The target was nucleoside triphosphate pyrophosphatase from Alphaproteobacteria.

Target sequence: MGAMLILASSSATRKALLDKAGLPFTAVPAALDERAIEAEAVAAGADGRDVALLLARHKAEAVSNSYAGRLVIGADQTLSLGLELLHKPGSREEAVEQLERLRAKTHRLHAAVTLVRDGILLWSDVQTAELTMRDFSPEERDAVLALEGDSILSSVGGYRLEGPSIRLFETVSGDYFTILGLPLLPLLAALRDLAPDILQQGNAL

Starting binder, a nanobody numbered sequentially along its chain: DVQLQASGGGSVQAGGSLRLSCVASQNIFPKYSTGWYRQVPGSQRERVALIIHGISLSAGSVEGRFTISRDNAKNSIYLQMNNLKPEDSAVYYCRAVGRGDYWGQGTQVTVSS

Here is the predicted structure of the unmutated complex.
Amino acid sequence: MGAMLILASSSATRKALLDKAGLPFTAVPAALDERAIEAEAVAAGADGRDVALLLARHKAEAVSNSYAGRLVIGADQTLSLGLELLHKPGSREEAVEQLERLRAKTHRLHAAVTLVRDGILLWSDVQTAELTMRDFSPEERDAVLALEGDSILSSVGGYRLEGPSIRLFETVSGDYFTILGLPLLPLLAALRDLAPDILQQGNAL
Amino acid sequence: DVQLQASGGGSVQAGGSLRLSCVASQNIFPKYSTGWYRQVPGSQRERVALIIHGISLSAGSVEGRFTISRDNAKNSIYLQMNNLKPEDSAVYYCRAVGRGDYWGQGTQVTVSS
């Protein structure tokens, strides 16, 4: 029997956040055509906040259909620069391009989280952080990328705030966990309200 | 061709409620991305609430106050607006986007302080 809590994500960062919070869970990736869903939403006027919430719900609902009685966490994070949404870089070269587009500008990260059981949305939240990058040099950028290695390809925007990429930033306004891709404090509050028994189960350390 | 008719606007004091309706001449809402948008003169239209693949989304500025819903039997979508604020004053438009892109004519909402 698996844990009562399911994370509908393959994200190593989100798994680590739940593990460090001591929550027992099973990770089950959701199979979605996220780019197709995003394109339809943007055509209807959805912004990055809308897209993050929509995708978080779709992921949780898709997984929930196979796990009756289980409480499923959906999550998604989008990056907006003005009206444009940026995505995970497909290569190191694309990561360089994204960092140059973000240089000396303010962008936003929108992180959405949902709780679904038996296909029914019980709760959702979306949090936004504002991040301003320094006017860094190509040398500074490349030094940071060398330290990060290929791990930045799994992160939207081509950076990981929890690592050497922090050197590229001037200011960060918003919750740290939101920036990492999961609004952890709102999620924990929702779990205390909706499913307190899950929090009594804790992972053994 | 598809026509959308928006109604339900009016004047209300801050803190009040209104319910907007949008009726389609054909049964398109189940197959289209649908929603409500608003415009203050001199500004671009801003998205207020959407239904995409059966999922309701609201702009952050109206989250918790506005609720979009759909009634397929009546070929209608609705916007329930609660706890209205003066900054909500605008012309509200319904829209359906899919194989076509259809807009309603708009309904004025005016919120006084």
């Amino acid at each position: 029997m698996g844990a009562m809590l399911i994370l509908a994500s393959s994200s190593a960062t989100r798994k680590a956040l739940l593990d460090k919070a001591g929550l027992p869970f099973t990770a089950v990736p959701a199979a979605l055509d996220e780019r197709a869903i995003e394109a339809e939403a943007v055509a209807a006027g959805a912004d990055g906040r809308d897209v993050a919430l929509l995708l978080a719900r779709h992921k949780a609902e898709a997984v929930s259909n196979s796990y009756a009685g289980r409480l499923v966490i959906g999550a998604d994070q989008t990056l907006s620069l003005g009206l444009e949404l940026l995505h995970k870089p497909g290569s190191r070269e694309e990561a360089v391009e994204q960092l140059e587009r973000l240089r000396a500008k303010t962008h936003r990260l929108h992180a959405a989280v949902t709780l679904v059981r038996d296909g029914i949305l019980l709760w959702s939240d979306v949090q936004t952080a504002e991040l301003t990058m320094r006017d860094f040099s190509p040398e500074e950028r490349d030094a940071v990328l060398a330290l990060e290695g290929d791990s930045i390809l799994s992160s939207v925007g081509g950076y990981r705030l929890e690592g050497p990429s922090i050197r590229l930033f001037e200011t960060v306004s918003g919750d740290y966990f939101t920036i990492l891709g999961l609004p952890l404090l709102p999620l924990l509050a929702a779990l205390r309200d909706l499913a307190p028994d899950i929090l009594q189960q804790g992972n053994a350390l | 061709d598809v026509q959308l008719q928006a109604s339900g606007g009016g004047s209300v004091q801050a803190g009040g409620s209104l319910r907007l309706s949008c009726v389609a001449s054909q049964n398109i809402f189940p197959k289209y991305s649908t929603g409500w948008y608003r415009q203050v003169p001199g500004s671009q239209r801003e998205r207020v609430a959407l239904i995409i693949h059966g999922i309701s989304l609201s702009a952050g500025s109206v989250e918790g106050r506005f609720t979009i819903s759909r009634d397929n039997a009546k070929n209608s979508i609705y916007l329930q607006m609660n706890n209205l604020k003066p900054e909500d004053s605008a012309v509200y438009y319904c829209r359906a986007v899919g194989r076509g892109d259809y807009w309603g004519q708009g309904t004025q909402v005016t919120v006084s302080s």

Every structure and effect reported here came from computational prediction rather than measurement.

Trial 1 made the swap K31T in the binder's CDR1, where the lysine had no lasting contact with the target. The mutant's predicted binding was about the same. The threonine also stayed clear of the target, which probably explained the indifference, and the starting design remained the current lead.

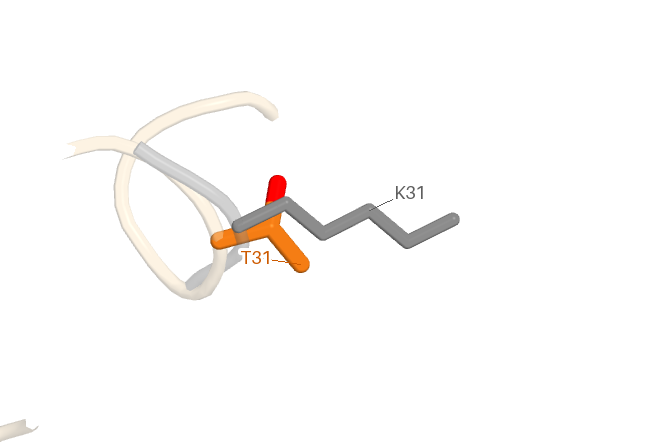
K31T, with the old side chain gray and the new one orange; target residues, blue in the close-ups, are too distant to appear here. In every panel, a dashed line is a polar contact in that particular model; only those that persist from model to model count as bonds in the text.

Trial 2 introduced L57R+S58N in CDR2, where L57 lay against target L54 and the backbone of S58 hydrogen-bonded to target R49. Given these swaps, the variant was expected to fall far short of the current lead. It could not be placed reliably on the target. Trading a hydrophobic contact for a charged side chain may have been costly, although the swaps were not separated.

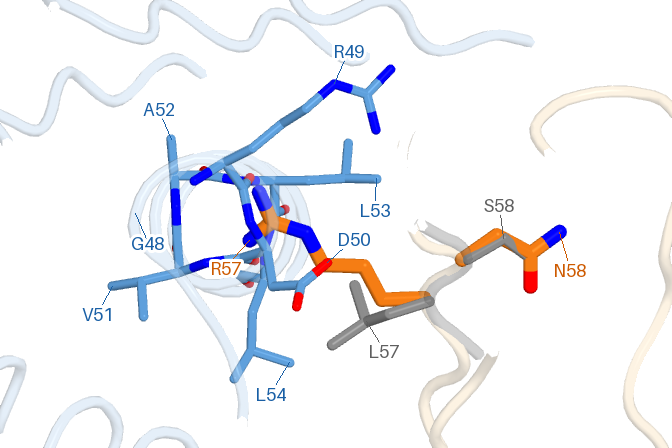
L57R+S58N laid onto the earlier design's pose, near target R49, D50, L53 and L54.

Trial 3 tested L50M, at a CDR2 leucine that rested on target A46. The swap likely disfavored complex formation. No dependable binding arrangement emerged, so any reason was tentative, but the longer, more flexible methionine may have fitted this target loop less well than leucine.

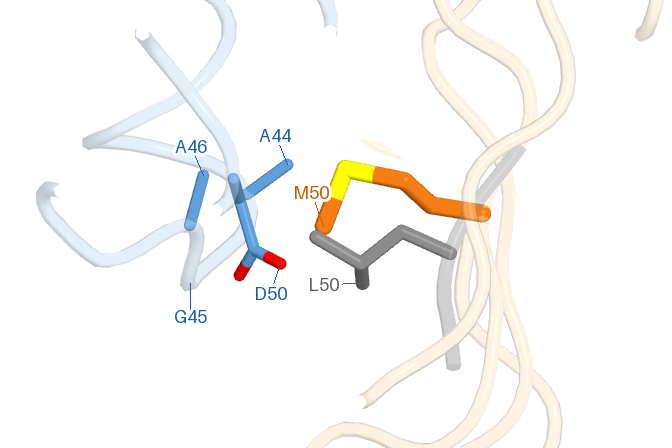
L50M beside target A44, G45, A46 and D50.

Trial 4 applied A59L to a CDR2 residue that did not engage the target. Given this swap, the model expected essentially unaltered binding. The leucine found no partner either. The backbone hydrogen bond from binder S58 to target R49 disappeared, suggesting that it contributed little, and the swap was not kept.

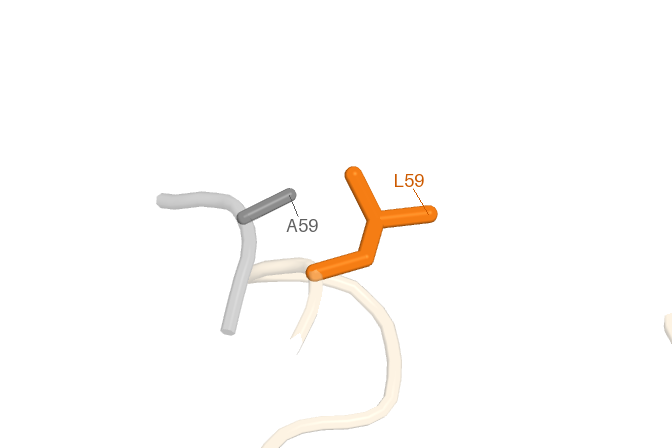
A59L, with no target residue near enough to draw.

Trial 5 combined S33Y+S56D. In CDR1, S33 grazed target E40 and A44, while S56 in CDR2 only just reached target R57. With both swaps, predicted binding weakened sharply, and the binder's placement became uncertain. A bulky tyrosine may have crowded the target helix, but the aspartate could also have been responsible.

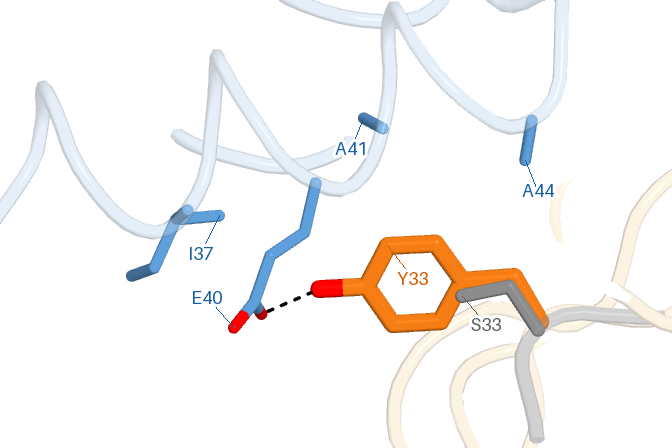
S33Y with target I37, E40, A41 and A44.

Trial 6 made A59Q, at the same noncontacting CDR2 alanine. The swap was predicted to leave the binder about as potent as the current lead, and was not adopted. Like leucine, glutamine made no stable contact, and the bond from binder S58 to target R49 was again lost. The position seemed to accept polar and nonpolar side chains alike.

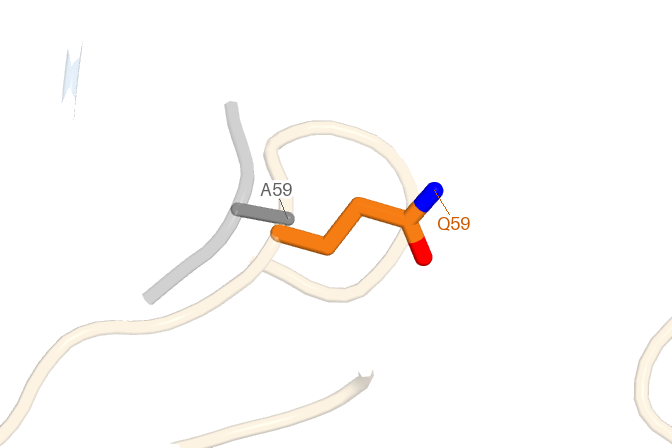
A59Q, with no target residue in drawing range.

Trial 7 paired I55K+L57F in CDR2, where I55 nestled against target L54, R57 and H58, and binder L57 also met target L54. The mutant's predicted binding was diminished. K55 kept the isoleucine's partners and added a salt bridge to target E61, while F57 covered target L53 and L54. Binder S58 lost its bond to target R49, but that loss had been harmless before, so the contacts did not explain the decline.

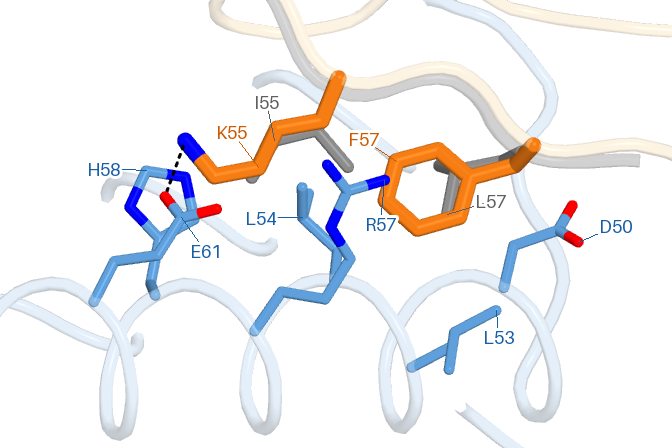
I55K+L57F among target L53, L54, R57, H58 and E61.

Trial 8 used I55Y+L57W to replace the same two aliphatic residues around target L54. Given this pair, the variant was expected to bind less well than the current lead. Y55 retained the old contacts and hydrogen-bonded to target E61, and W57 leaned on target D50 and L54, hydrogen-bonding to D50. Binder S58 and E63 both lost their links to target R49. The larger side chains may have shifted the loop at a cost that the new bonds did not repay.

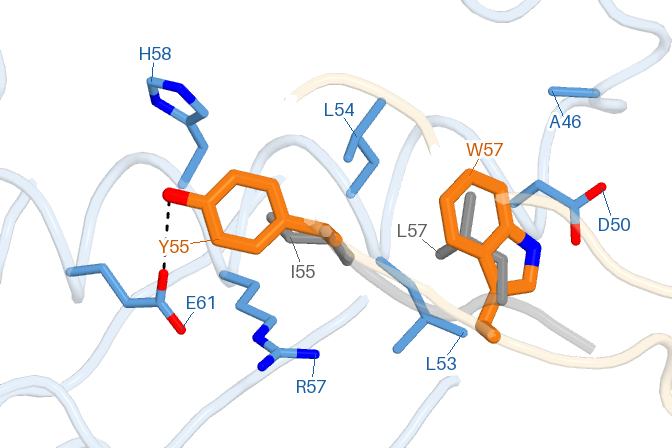
I55Y+L57W among target D50, L54, R57, H58 and E61.

Trial 9 introduced G100N in CDR3, where the glycine had no persistent target partner. The swap likely favored complex formation, and the variant became the current lead. The asparagine had no such partner either, so direct contacts did not account for the gain. Replacing a flexible glycine might have steadied the loop.

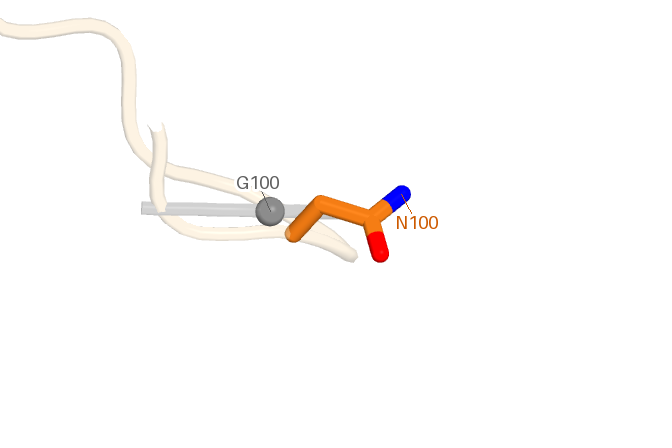
G100N, with no target residue close enough to show.

Trial 10 tested S33P, at the CDR1 serine that skimmed target E40 and A44. Given this swap, the model expected improved binding, and S33P joined G100N in the current lead. The proline packed against target E40, as binder I52 now did, and binder H53 gained a hydrogen bond to target H58. Binder R47 lost its salt bridge to target D47, and binder L50 left target A46. A compact, rigid ring plausibly seated this part of the binder better on the helix.

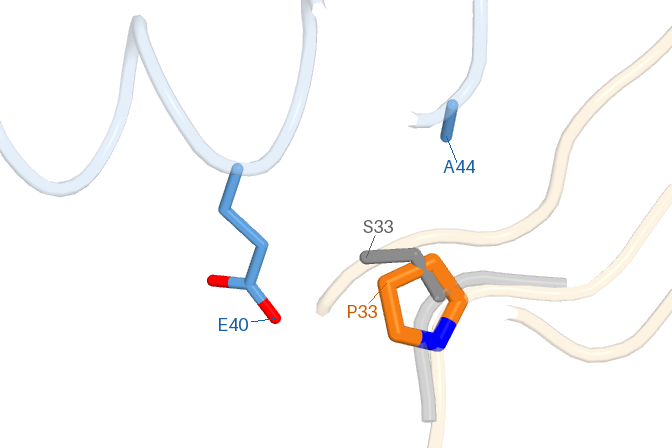
S33P facing target E40 and A44.

Trial 11 made L50V in CDR2, where the leucine now sat against target A44. With valine, modelled binding weakened. The shorter side chain scarcely reached A44, and the contacts from binder I52 to target E40 and from binder H53's hydrogen bond to target H58 were lost. Together with L50M, this suggested that the site suited both the reach and the shape of leucine.

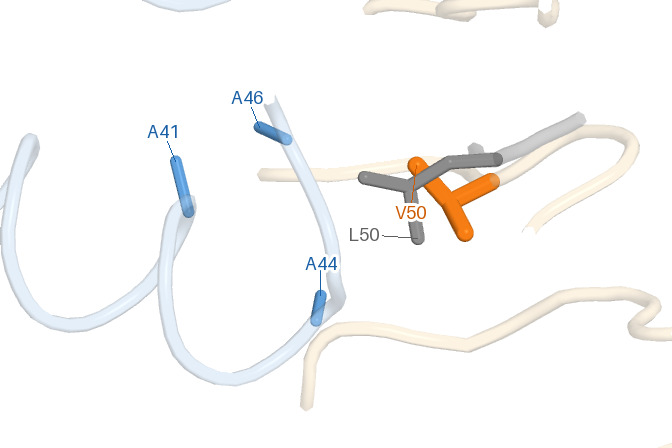
L50V near target A41, A44 and A46.

Trial 12 applied I52K to the CDR2 isoleucine lodged against target E40, A41 and L54. The swap was predicted to render the binder far less potent than the current lead. No trustworthy complex was obtained. Despite the nearby glutamate, a long, charged side chain was probably ill suited to the nonpolar patch formed by target A41 and L54.

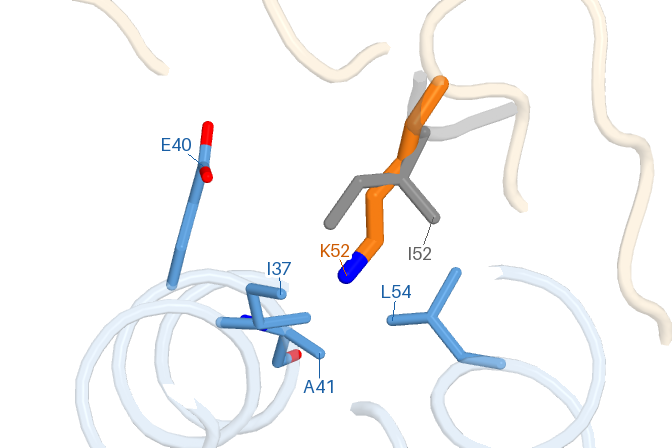
I52K laid onto the earlier design's pose, with target I37, E40, A41 and L54.

Trial 13 introduced R95G in CDR3, removing an arginine that brushed target A43 and A44. The mutant's computed binding was roughly preserved, and the current lead stood. Glycine made no lasting contact, implying that the arginine's light touch was dispensable in this design.

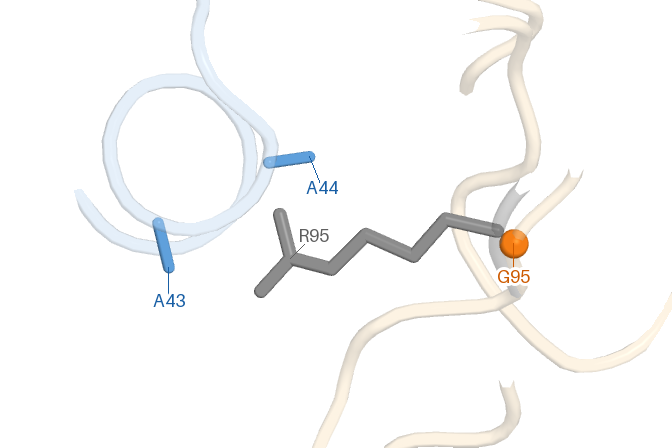
R95G near target A43 and A44.

Trial 14 combined I52V+S58Y in CDR2. I52 pressed on target E40, A41 and L54, whereas S58 by now only grazed target R49 and D50. Given both swaps, the variant was expected to surpass the current lead, and it took its place. V52 kept target A41 and L54, and Y58 lightly met target D50. Binder R47 regained its salt bridge to target D47 while leaving G45, binder L50 returned to target A46, and binder H53 lost its hydrogen bond to target H58. The binder may have settled better against the target loop, though neither swap could be credited alone.

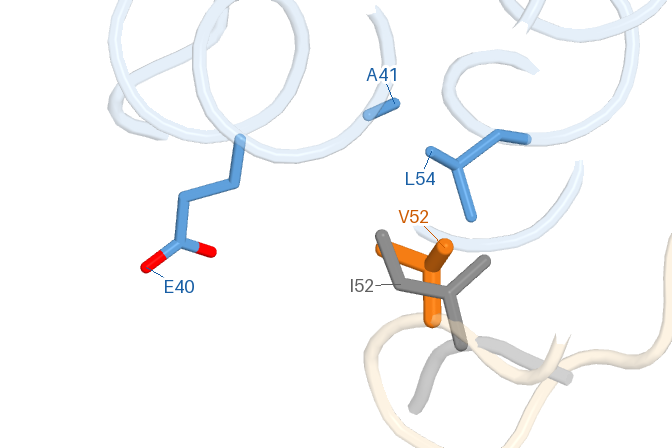
I52V with target E40, A41 and L54.

Trial 15 tested R95N, at the CDR3 arginine still in marginal contact with target A43 and A44. The swap likely disfavored complex formation, and by a wide margin. Asparagine held no stable contact, and binder P33 gained packing against target A44. These changes did not explain the drop, particularly as glycine had been tolerated here in the previous lead.

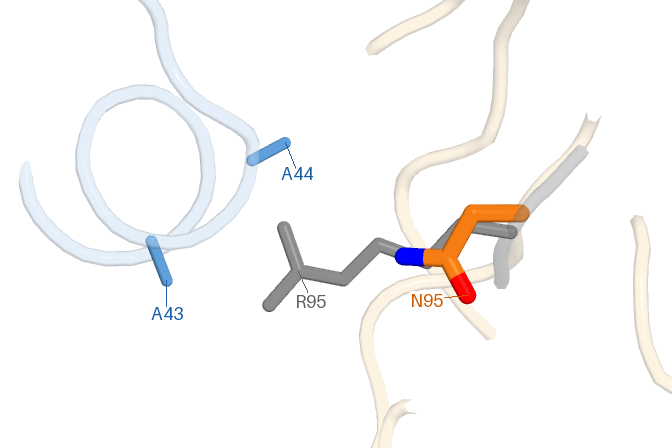
R95N beside target A43 and A44.

Trial 16 made P33D in CDR1, where the proline rested on target E40. Given this swap, the model expected greatly diminished binding. The aspartate still lay against E40, bringing two negative charges together, and binder V97 lost its contact with target A44. Charge repulsion was a likely cause, perhaps compounded by the loss of proline's rigidity.

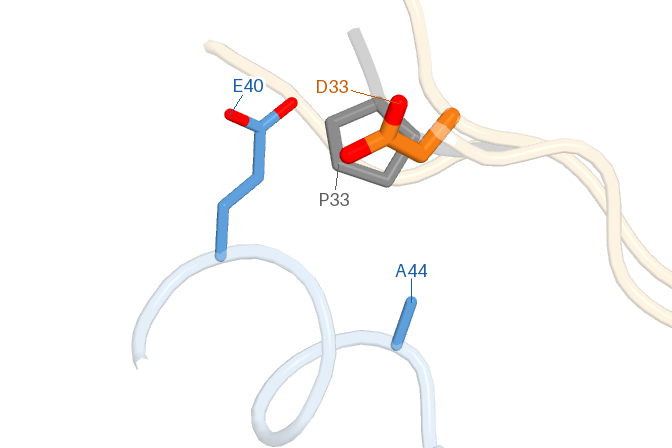
P33D facing target E40 and A44.

Trial 17 paired P33N+H53A. Binder P33 lay on target E40, and H53 in CDR2 hydrogen-bonded to that glutamate while resting against target H58. With these swaps, predicted binding weakened severely. N33 hydrogen-bonded to target E40 and packed against it and A44, but A53 hardly reached target H58. Binder L57 picked up target L53, whereas binder V52 and V97 lost target L54 and A43, respectively. The new bond apparently could not make up for removing the proline, the histidine or both.

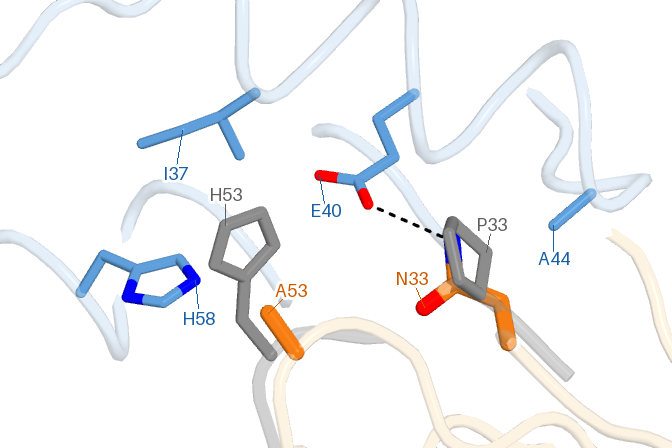
P33N+H53A with target I37, E40, A44 and H58.

The best design overall came from trial 14 and carried S33P+I52V+S58Y+G100N. It was predicted to bind far better than the starting nanobody, through a confidently modelled interface.

Final sequence: DVQLQASGGGSVQAGGSLRLSCVASQNIFPKYPTGWYRQVPGSQRERVALIVHGISLYAGSVEGRFTISRDNAKNSIYLQMNNLKPEDSAVYYCRAVGRNDYWGQGTQVTVSS

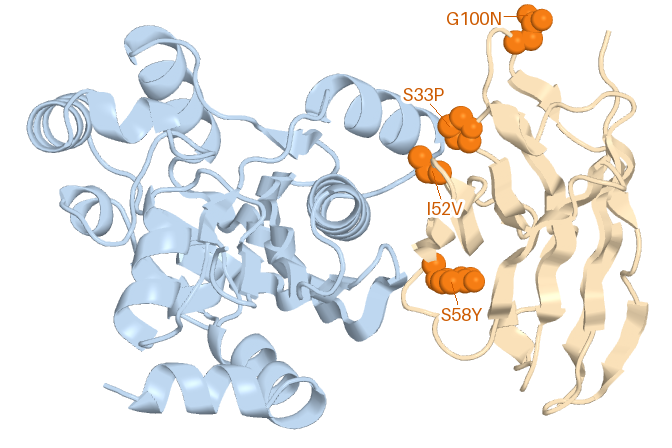
The whole final complex, with the target pale blue, the binder pale orange and the side chains changed from the start as orange spheres.

Overall, the predictions favored compact nonpolar side chains against the target's helices and the loop between them. These were binder P33 on target E40, L50 on target A44 and A46, V52 on target A41 and L54, I55 on target L54, R57 and H58, L57 on target D50, and V97 on target A43 and A44. Polar contacts completed the interface: binder H53 hydrogen-bonded to target E40, and two framework residues that were never varied, Y37 and R47, engaged the backbone of target A44 and the acidic target pair D47 and D50, respectively. Asparagine was favored at binder position 100 without steady contact, and tyrosine at 58 was tested only alongside V52. Binder positions 31 and 59 tolerated the swaps tried.

On the binder, the predictions argued against a negative charge at 33, lysine at 52, methionine or valine at 50, and asparagine at 95. They also disfavored the paired swaps that put tyrosine at 33, removed H53, placed arginine at 57 or enlarged 55 and 57. A close fit appeared to matter more on this surface than added bulk or extra polar bonds.